# Mutating a nanobody against a Lin1244/Lin1753 domain-containing protein

The target, from a Lin1244/Lin1753 domain-containing protein of Atopobiaceae: MGDVEELARGPLMWFPHDADAASDPKCRRLIRSMGAAGYGRFWLLCEALASEVGHALPALTANDWENLAVTLDMEDGEEASEFVAELCAIGLVDVLDGAISSARMNGNAVRVGRKRAAGRKGGKAKADNASSTAKALP

The starting nanobody: EVQLVESGGGLVQAGGSLGLSCSASGLTVGFHPIGWYRQAPGKQREFVARISLRGSTNYADTVKGRFTISRDNAKNTVYLQMNSLKPEDTAVYYCSSDFGGKILYWGQGTLVTVSS

Predicted starting complex, target first:
């Protein structure tokens, strides 16, 4: 694993949320399909992805889905599975190799990984994005 | 590791019946839609049947009324009961798992031959 790639796996302490995110066509589809509650749960999922090492959440077994339901404040794993399936159909997340991921979150993680690697070369390397990348990529 | 393993293929006379099984490991079938596809020699793989998360079923027009898909969550297995078989049903039958409109996993396939 390369230095940037290794450091990109660490938890993100923050990520950008565009002020006009709700006007994005995919987010508009989500709001039409599942209302404001569905939109809020999408951001809960983004927060879970950002904080997870590797930025992916397991999505294969009944236990995986039940754990996700707790994270998203949903009633059960069936509801969580249906929610993620809808997000995939809209194009907001992917399920690959048995895990939920977000291309946008992964892009944020790579940008943070570059900042962490550059800080390491500068002799004052930081342990995570909260210490070195709070002002990372726009 | 996810595996989908088909069984039950074989040779059957036209008008006969055959039951296929798809045994899953590494995923829970009640949380992943499972489908059947088939591919005849020289043709494209085509949709046959699908069972959704909540158990609703969907069939290709060419098999509707003759084929039945069902699921046993306790055995982590999906079945395809094929009745009133015709020579044009001859194909390799594949079990699949999809999520969000994408097929994520395929089985190895099981050959069904319907003789006239």
């Amino acid at each position: 694993m390369g230095d940037v790639e290794e450091l990109a796996r660490g938890p993100l302490m923050w990520f950008p949320h565009d002020a006009d995110a709700a006007s994005d066509p995919k987010c508009r589809r989500l709001i039409r399909s599942m209302g404001a509650a569905g939109y809020g749960r999408f951001w809960l999922l983004c927060e879970a992805l950002a904080s997870e090492v590797g930025h992916a959440l397991p999505a294969l077994t009944a236990n995986d889905w039940e754990n996700l339901a707790v994270t998203l404040d949903m009633e059960d794993g069936e509801e969580a599975s249906e929610f993620v399936a809808e997000l995939c159909a809209i194009g907001l997340v992917d399920v690959l190799d048995g895990a939920i991921s977000s291309a946008r979150m992964n892009g944020n993680a790579v940008r943070v990984g570059r900042k962490r690697a550059a800080g390491r070369k500068g002799g004052k390397a930081k342990a995570d994005n909260a210490s070195s990348t709070a002002k990372a990529l726009p | 590791e996810v595996q989908l393993v088909e069984s039950g293929g074989g040779l059957v006379q036209a008008g006969g019946s055959l039951g296929l099984s798809c045994s899953a490991s590494g995923l829970t079938v009640g949380f992943h839609p499972i489908g059947w596809y088939r591919q005849a020699p020289g043709k494209q793989r085509e949709f046959v049947a699908r069972i959704s998360l909540r158990g609703s079923t969907n069939y290709a027009d060419t098999v509707k009324g003759r084929f039945t898909i069902s699921r046993d969550n306790a055995k982590n297995t999906v079945y395809l009961q094929m009745n009133s078989l015709k020579p044009e049903d001859t194909a390799v039958y594949y079990c699949s798992s999809d999520f969000g409109g994408k097929i994520l996993y395929w089985g190895q396939g099981t050959l069904v031959t319907v003789s006239s």

The site comprised a target loop at A59 to T61, a helical surface including A62, W65 and residues from G77 to C88, and a strand and loop at D94 to G98. The nanobody approached it with all three CDRs and framework V2. Numbering is sequential along each chain and follows no antibody scheme.

All structures and binding outcomes here were predicted by a model, not measured. Each variant was built on and compared with the best design so far, called the reference.

## L27P and G100R

The first variant changed L to P at position 27 in CDR1 and G to R at position 100 in CDR3. L27 had rested against target L60, while G100 grazed target A85, C88 and A89.

The pair was predicted to be strongly deleterious and was dropped. No reliable binding pose emerged. Proline may have distorted CDR1, or arginine may have been too large to sit against the helix.

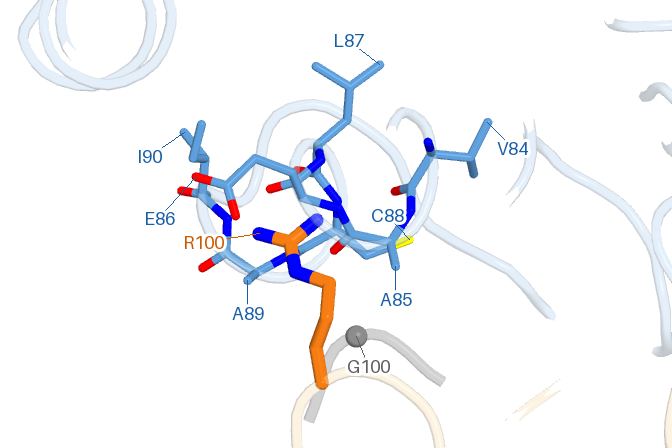
G100R laid onto the earlier design's pose near target A85, C88 and A89, with the old side chain gray, the new one orange and target residues blue. Here and below, any dashes link polar atoms that lie close in one sampled model; the discussion ignores those that don't recur across predictions.

## H32F

Next came H to F at position 32 in CDR1. The histidine had touched target L60 and hydrogen-bonded to the target backbone at A59 and L60.

Predicted affinity was much higher, and this variant became the reference. F32 gave up the hydrogen bonds but packed against both L60 and W65 of the target, suggesting that a nonpolar ring suited this hydrophobic patch better. The gain came even though binder L53 lost its contacts with target S81 and E82, and binder Y105 its hydrogen bond to target G98.

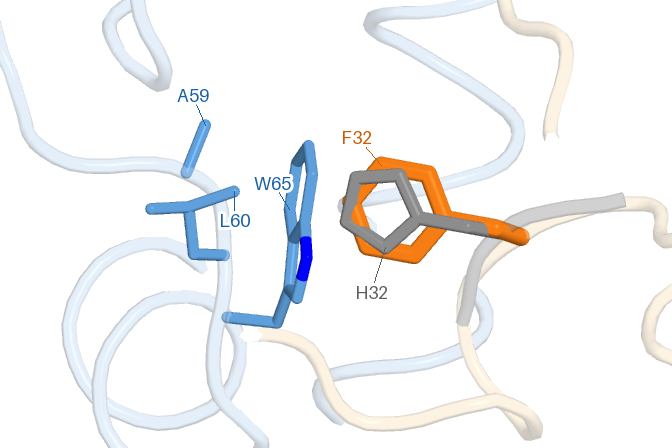
H32F with target A59, L60 and W65.

## G100A

This variant changed G to A at position 100, where glycine only brushed target A85, C88 and A89.

The mutation was predicted to be neutral and was not kept. The new methyl group settled against target A85 and C88, apparently fitting without adding much.

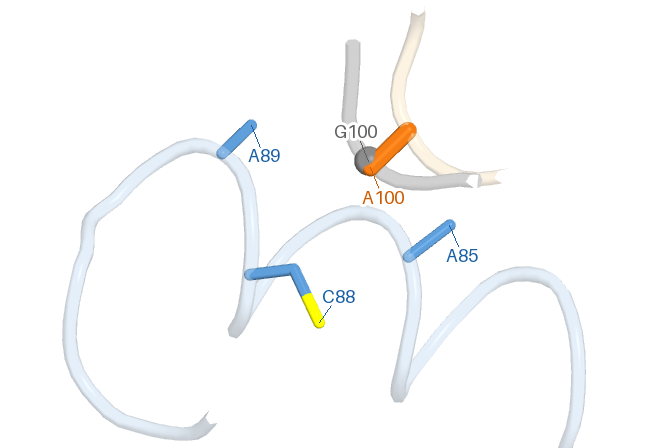
G100A with target A85, C88 and A89.

## F32W and R54H

F to W at position 32 was paired with R to H at position 54 in CDR2. F32 had packed against target L60 and W65, and R54 had formed a salt bridge with target E82.

Predicted affinity fell sharply, so the reference stood. The model could not place the nanobody with confidence. The larger indole may have crowded the patch, and mostly uncharged histidine would replace the salt bridge poorly, but the two effects could not be separated.

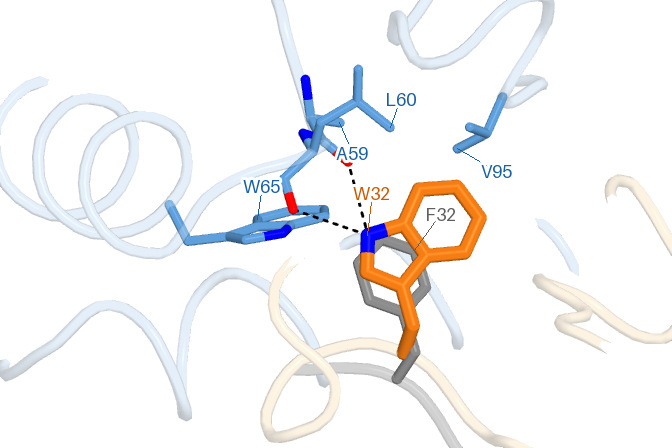
F32W with target A59, L60, W65 and V95.

## P33G and G100A

Here P to G at position 33 in CDR1 accompanied G to A at position 100. P33 had no persistent target contact, and G100 lay at the edge of target A85, C88 and A89.

The combination was predicted to be beneficial, and both mutations entered the reference. G33 also made no lasting contact, and A100 only skimmed target A85 and C88. Binder F31 lost a backbone hydrogen bond to target S81, and F32 lost contact with target W65, so the contacts did not explain the gain. Since the alanine alone had been neutral, the glycine probably mattered, perhaps by letting CDR1 relax.

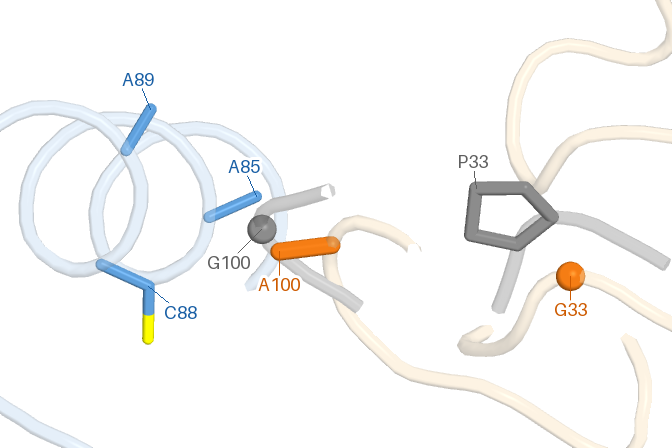
G100A and P33G with target A85, C88 and A89.

## F32I

The single mutation F to I at position 32 removed a ring that now touched only target L60.

It was predicted to be strongly deleterious and was discarded. I32 held no steady contact, and neighbouring F31 came away from target S81. Hydrophobicity alone seemed insufficient: the shorter, branched side chain probably lacked the ring's reach and flat shape.

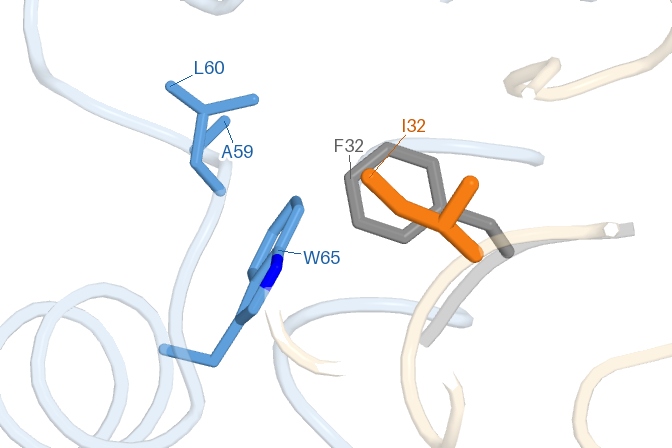
F32I with target A59, L60 and W65.

## K102R

This variant changed K to R at position 102 in CDR3. The lysine, salt-bridged to target D94 in the starting design, by now lay against target L96.

Predicted affinity was essentially unchanged, and the reference kept lysine. Arginine made the same contact, suggesting that either long, positively charged side chain served.

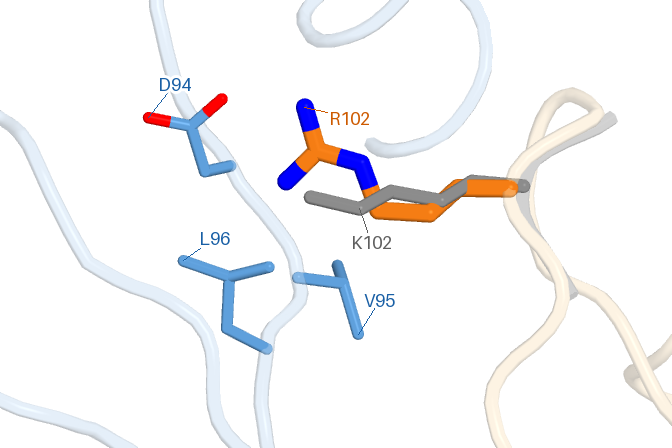
K102R with target D94, V95 and L96.

## T28R and R54Y

T to R at position 28 in CDR1 came with R to Y at position 54. T28 had packed against target T61 and A62, with a backbone-to-backbone hydrogen bond to L60 and another hydrogen bond to the A62 backbone. R54 had paired with target E82.

The variant had far lower predicted affinity and was rejected. It yielded no trustworthy pose. Arginine probably could not mimic threonine's close fit, and tyrosine offered no charge for E82; either could have been responsible.

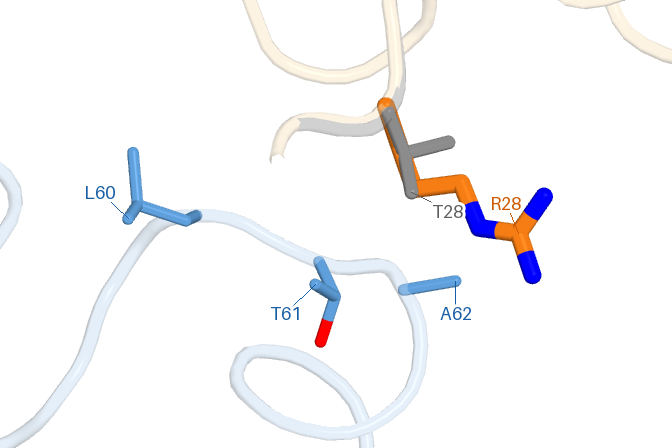
T28R laid onto the earlier design's pose beside target L60, T61 and A62.

## F32Y and F99L

F to Y at position 32 was combined with F to L at position 99 in CDR3. F32 had touched target L60, while F99 sat among target W65, V84, A85, C88 and V95.

Together they were predicted to be deleterious, and neither was retained. Y32 hydrogen-bonded to the target A59 backbone and packed against W65 instead of L60. L99 reached only target W65 and V95, and binder Y105 lost a contact with target L60. Binder F31 regained its hydrogen bond to target S81, and L53 touched target E78 and E82, but these gains apparently could not offset the lost hydrophobic packing.

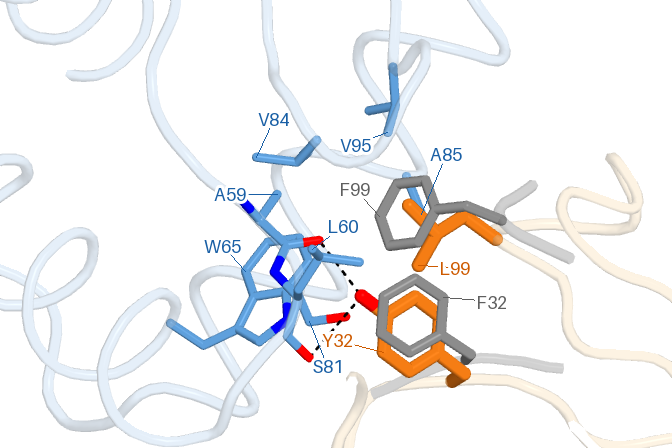
F99L and F32Y with target A59, L60, W65, V84, A85 and V95.

## F31H and A100W

This variant changed F to H at position 31 in CDR1 and A to W at position 100. F31 had spanned target A62, W65, G77, E78 and S81, whereas A100 scarcely reached target A85 and C88.

Predicted affinity dropped steeply, leaving the reference in place. H31 lost target A62 but hydrogen-bonded to S81, W100 packed against target C88 and A89, and binder L53 picked up target E82. A polar ring may have suited the first site poorly, or tryptophan may have strained the fit at the second.

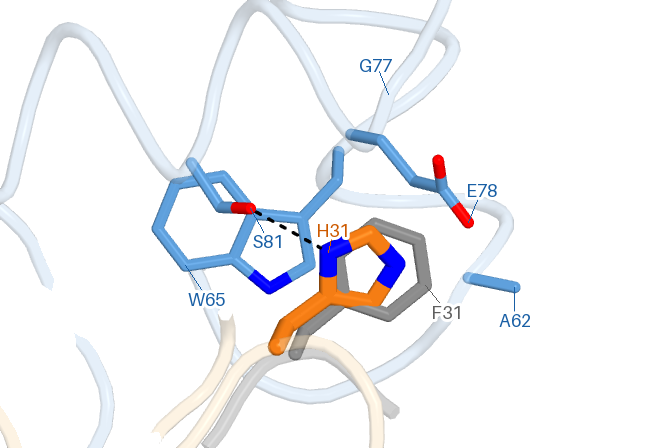
F31H with target A62, W65, G77, E78 and S81.

## T28D and F99W

T to D at position 28 was tested with F to W at position 99. T28 had hydrogen-bonded to the target backbone at L60 and A62, and F99 had occupied the hydrophobic pocket between target W65 and V95.

The pair was predicted to be highly deleterious and was set aside. No dependable pose was found. Burying a charge against the loop could have been costly, as could forcing an indole into the pocket.

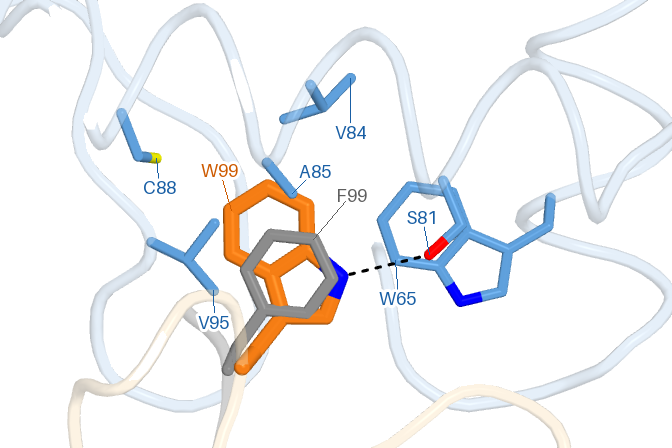
F99W with target W65, S81, V84, A85, C88 and V95.

## L53S and K102R

L to S at position 53 in CDR2 joined K to R at position 102. L53 was only just touching target S81, and K102 lay against target L96.

Predicted affinity was higher, and both mutations were carried forward. S53 made no consistent contact, while R102 kept target L96. Because the arginine alone had been neutral, serine probably contributed. The contacts did not show how, though replacing an underused hydrophobic side chain may have helped.

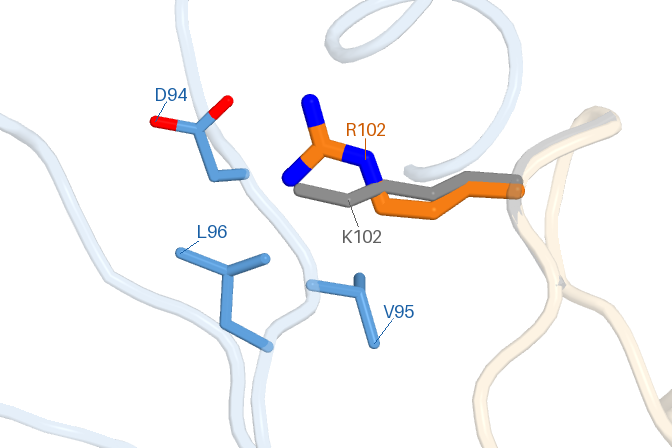
K102R with target D94, V95 and L96.

## F99Q and L104I

Two CDR3 mutations followed: F to Q at position 99 and L to I at position 104. F99 had contacted target W65, S81, V84, A85, C88 and V95, and L104 had also leaned on V95.

The variant was predicted to be strongly deleterious and was not adopted. Q99 retained only target V95, I104 merely grazed target V95 and G98, and binder R102 left target L96. Polar glutamine probably left the pocket underfilled, although the isoleucine may have shared the blame.

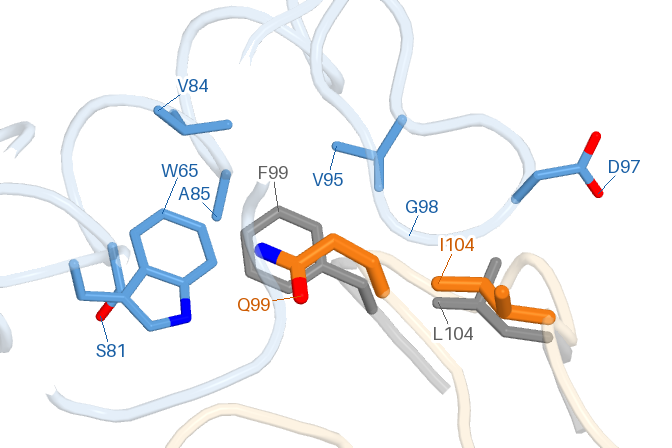
F99Q and L104I with target W65, S81, V84, A85, V95, D97 and G98.

## R54H and L104V

R to H at position 54 was paired with L to V at position 104. The old residues had supplied the salt bridge to target E82 and packing against target V95, respectively.

Predicted affinity was lower, so the reference held. H54 still touched target E82, with a hydrogen bond replacing the salt bridge, while V104 lost target V95 and only brushed D97 and G98. Either weakening could explain the decline. That a pose survived with H54 hinted that W32 had been the greater problem in their earlier pairing.

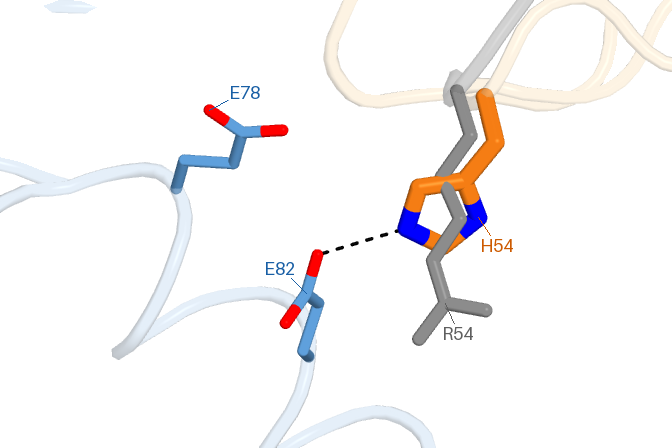
R54H with target E78 and E82.

## G26I and F31W

This variant changed G to I at position 26 and F to W at position 31, both in CDR1. G26 had lightly touched target L60 and T61, and F31 had covered target A62, W65, G77, E78 and S81.

The mutations were predicted to be strongly deleterious together and were dropped. Both new residues kept the same partners, but binder T28 lost its packing against target A62. Added bulk or the loss of glycine's flexibility may have shifted the loop, though the contacts explained little of so large a decline.

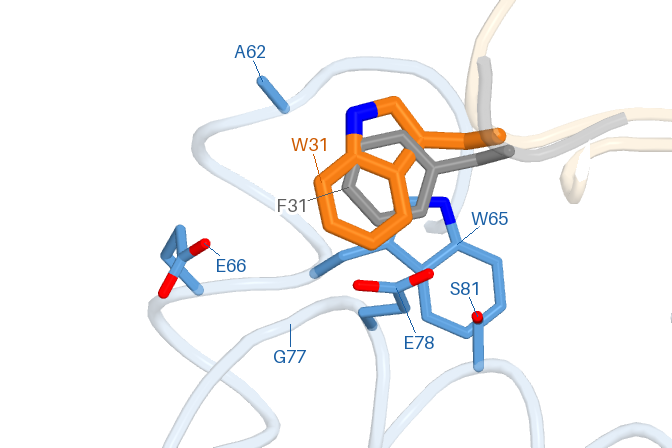
F31W with target A62, W65, E66, G77, E78 and S81.

## The resulting design and the target's preferences

The best design carried H to F at position 32, P to G at 33, L to S at 53, G to A at 100 and K to R at 102. Its predicted affinity was far higher than at the start, and its interface was modelled with confidence.

Its sequence: EVQLVESGGGLVQAGGSLGLSCSASGLTVGFFGIGWYRQAPGKQREFVARISSRGSTNYADTVKGRFTISRDNAKNTVYLQMNSLKPEDTAVYYCSSDFAGRILYWGQGTLVTVSS

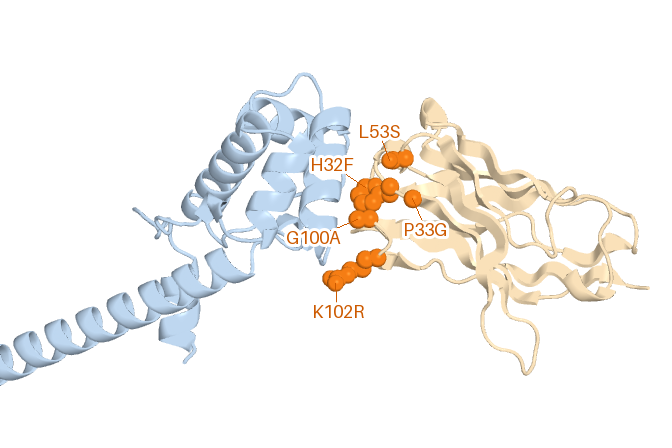
The whole final complex, with the target pale blue, the binder pale orange and side chains that differ from the start as orange spheres.

The predictions favored three phenylalanines on the binder: F31 across target A62, W65 and the G77 to S81 stretch, F32 against target L60, and F99 in the pocket lined by target W65, V84, A85, C88 and V95. Binder V2, L27 and Y105 also gathered around target L60. The preferred design kept a small hydrogen-bonding T28 against the target backbone, positively charged R54 opposite target E82, and L104 on target V95. Small residues were favored at binder positions 33, 53 and 100, and either lysine or arginine served at 102.

The predictions argued against tryptophan at binder positions 31, 32, 99 and 100, smaller or more polar replacements for the phenylalanines, charge at 28, loss of charge at 54 and β-branched residues at 104. Only position 32 was isolated among these; the other warnings rested on paired mutations and were less certain.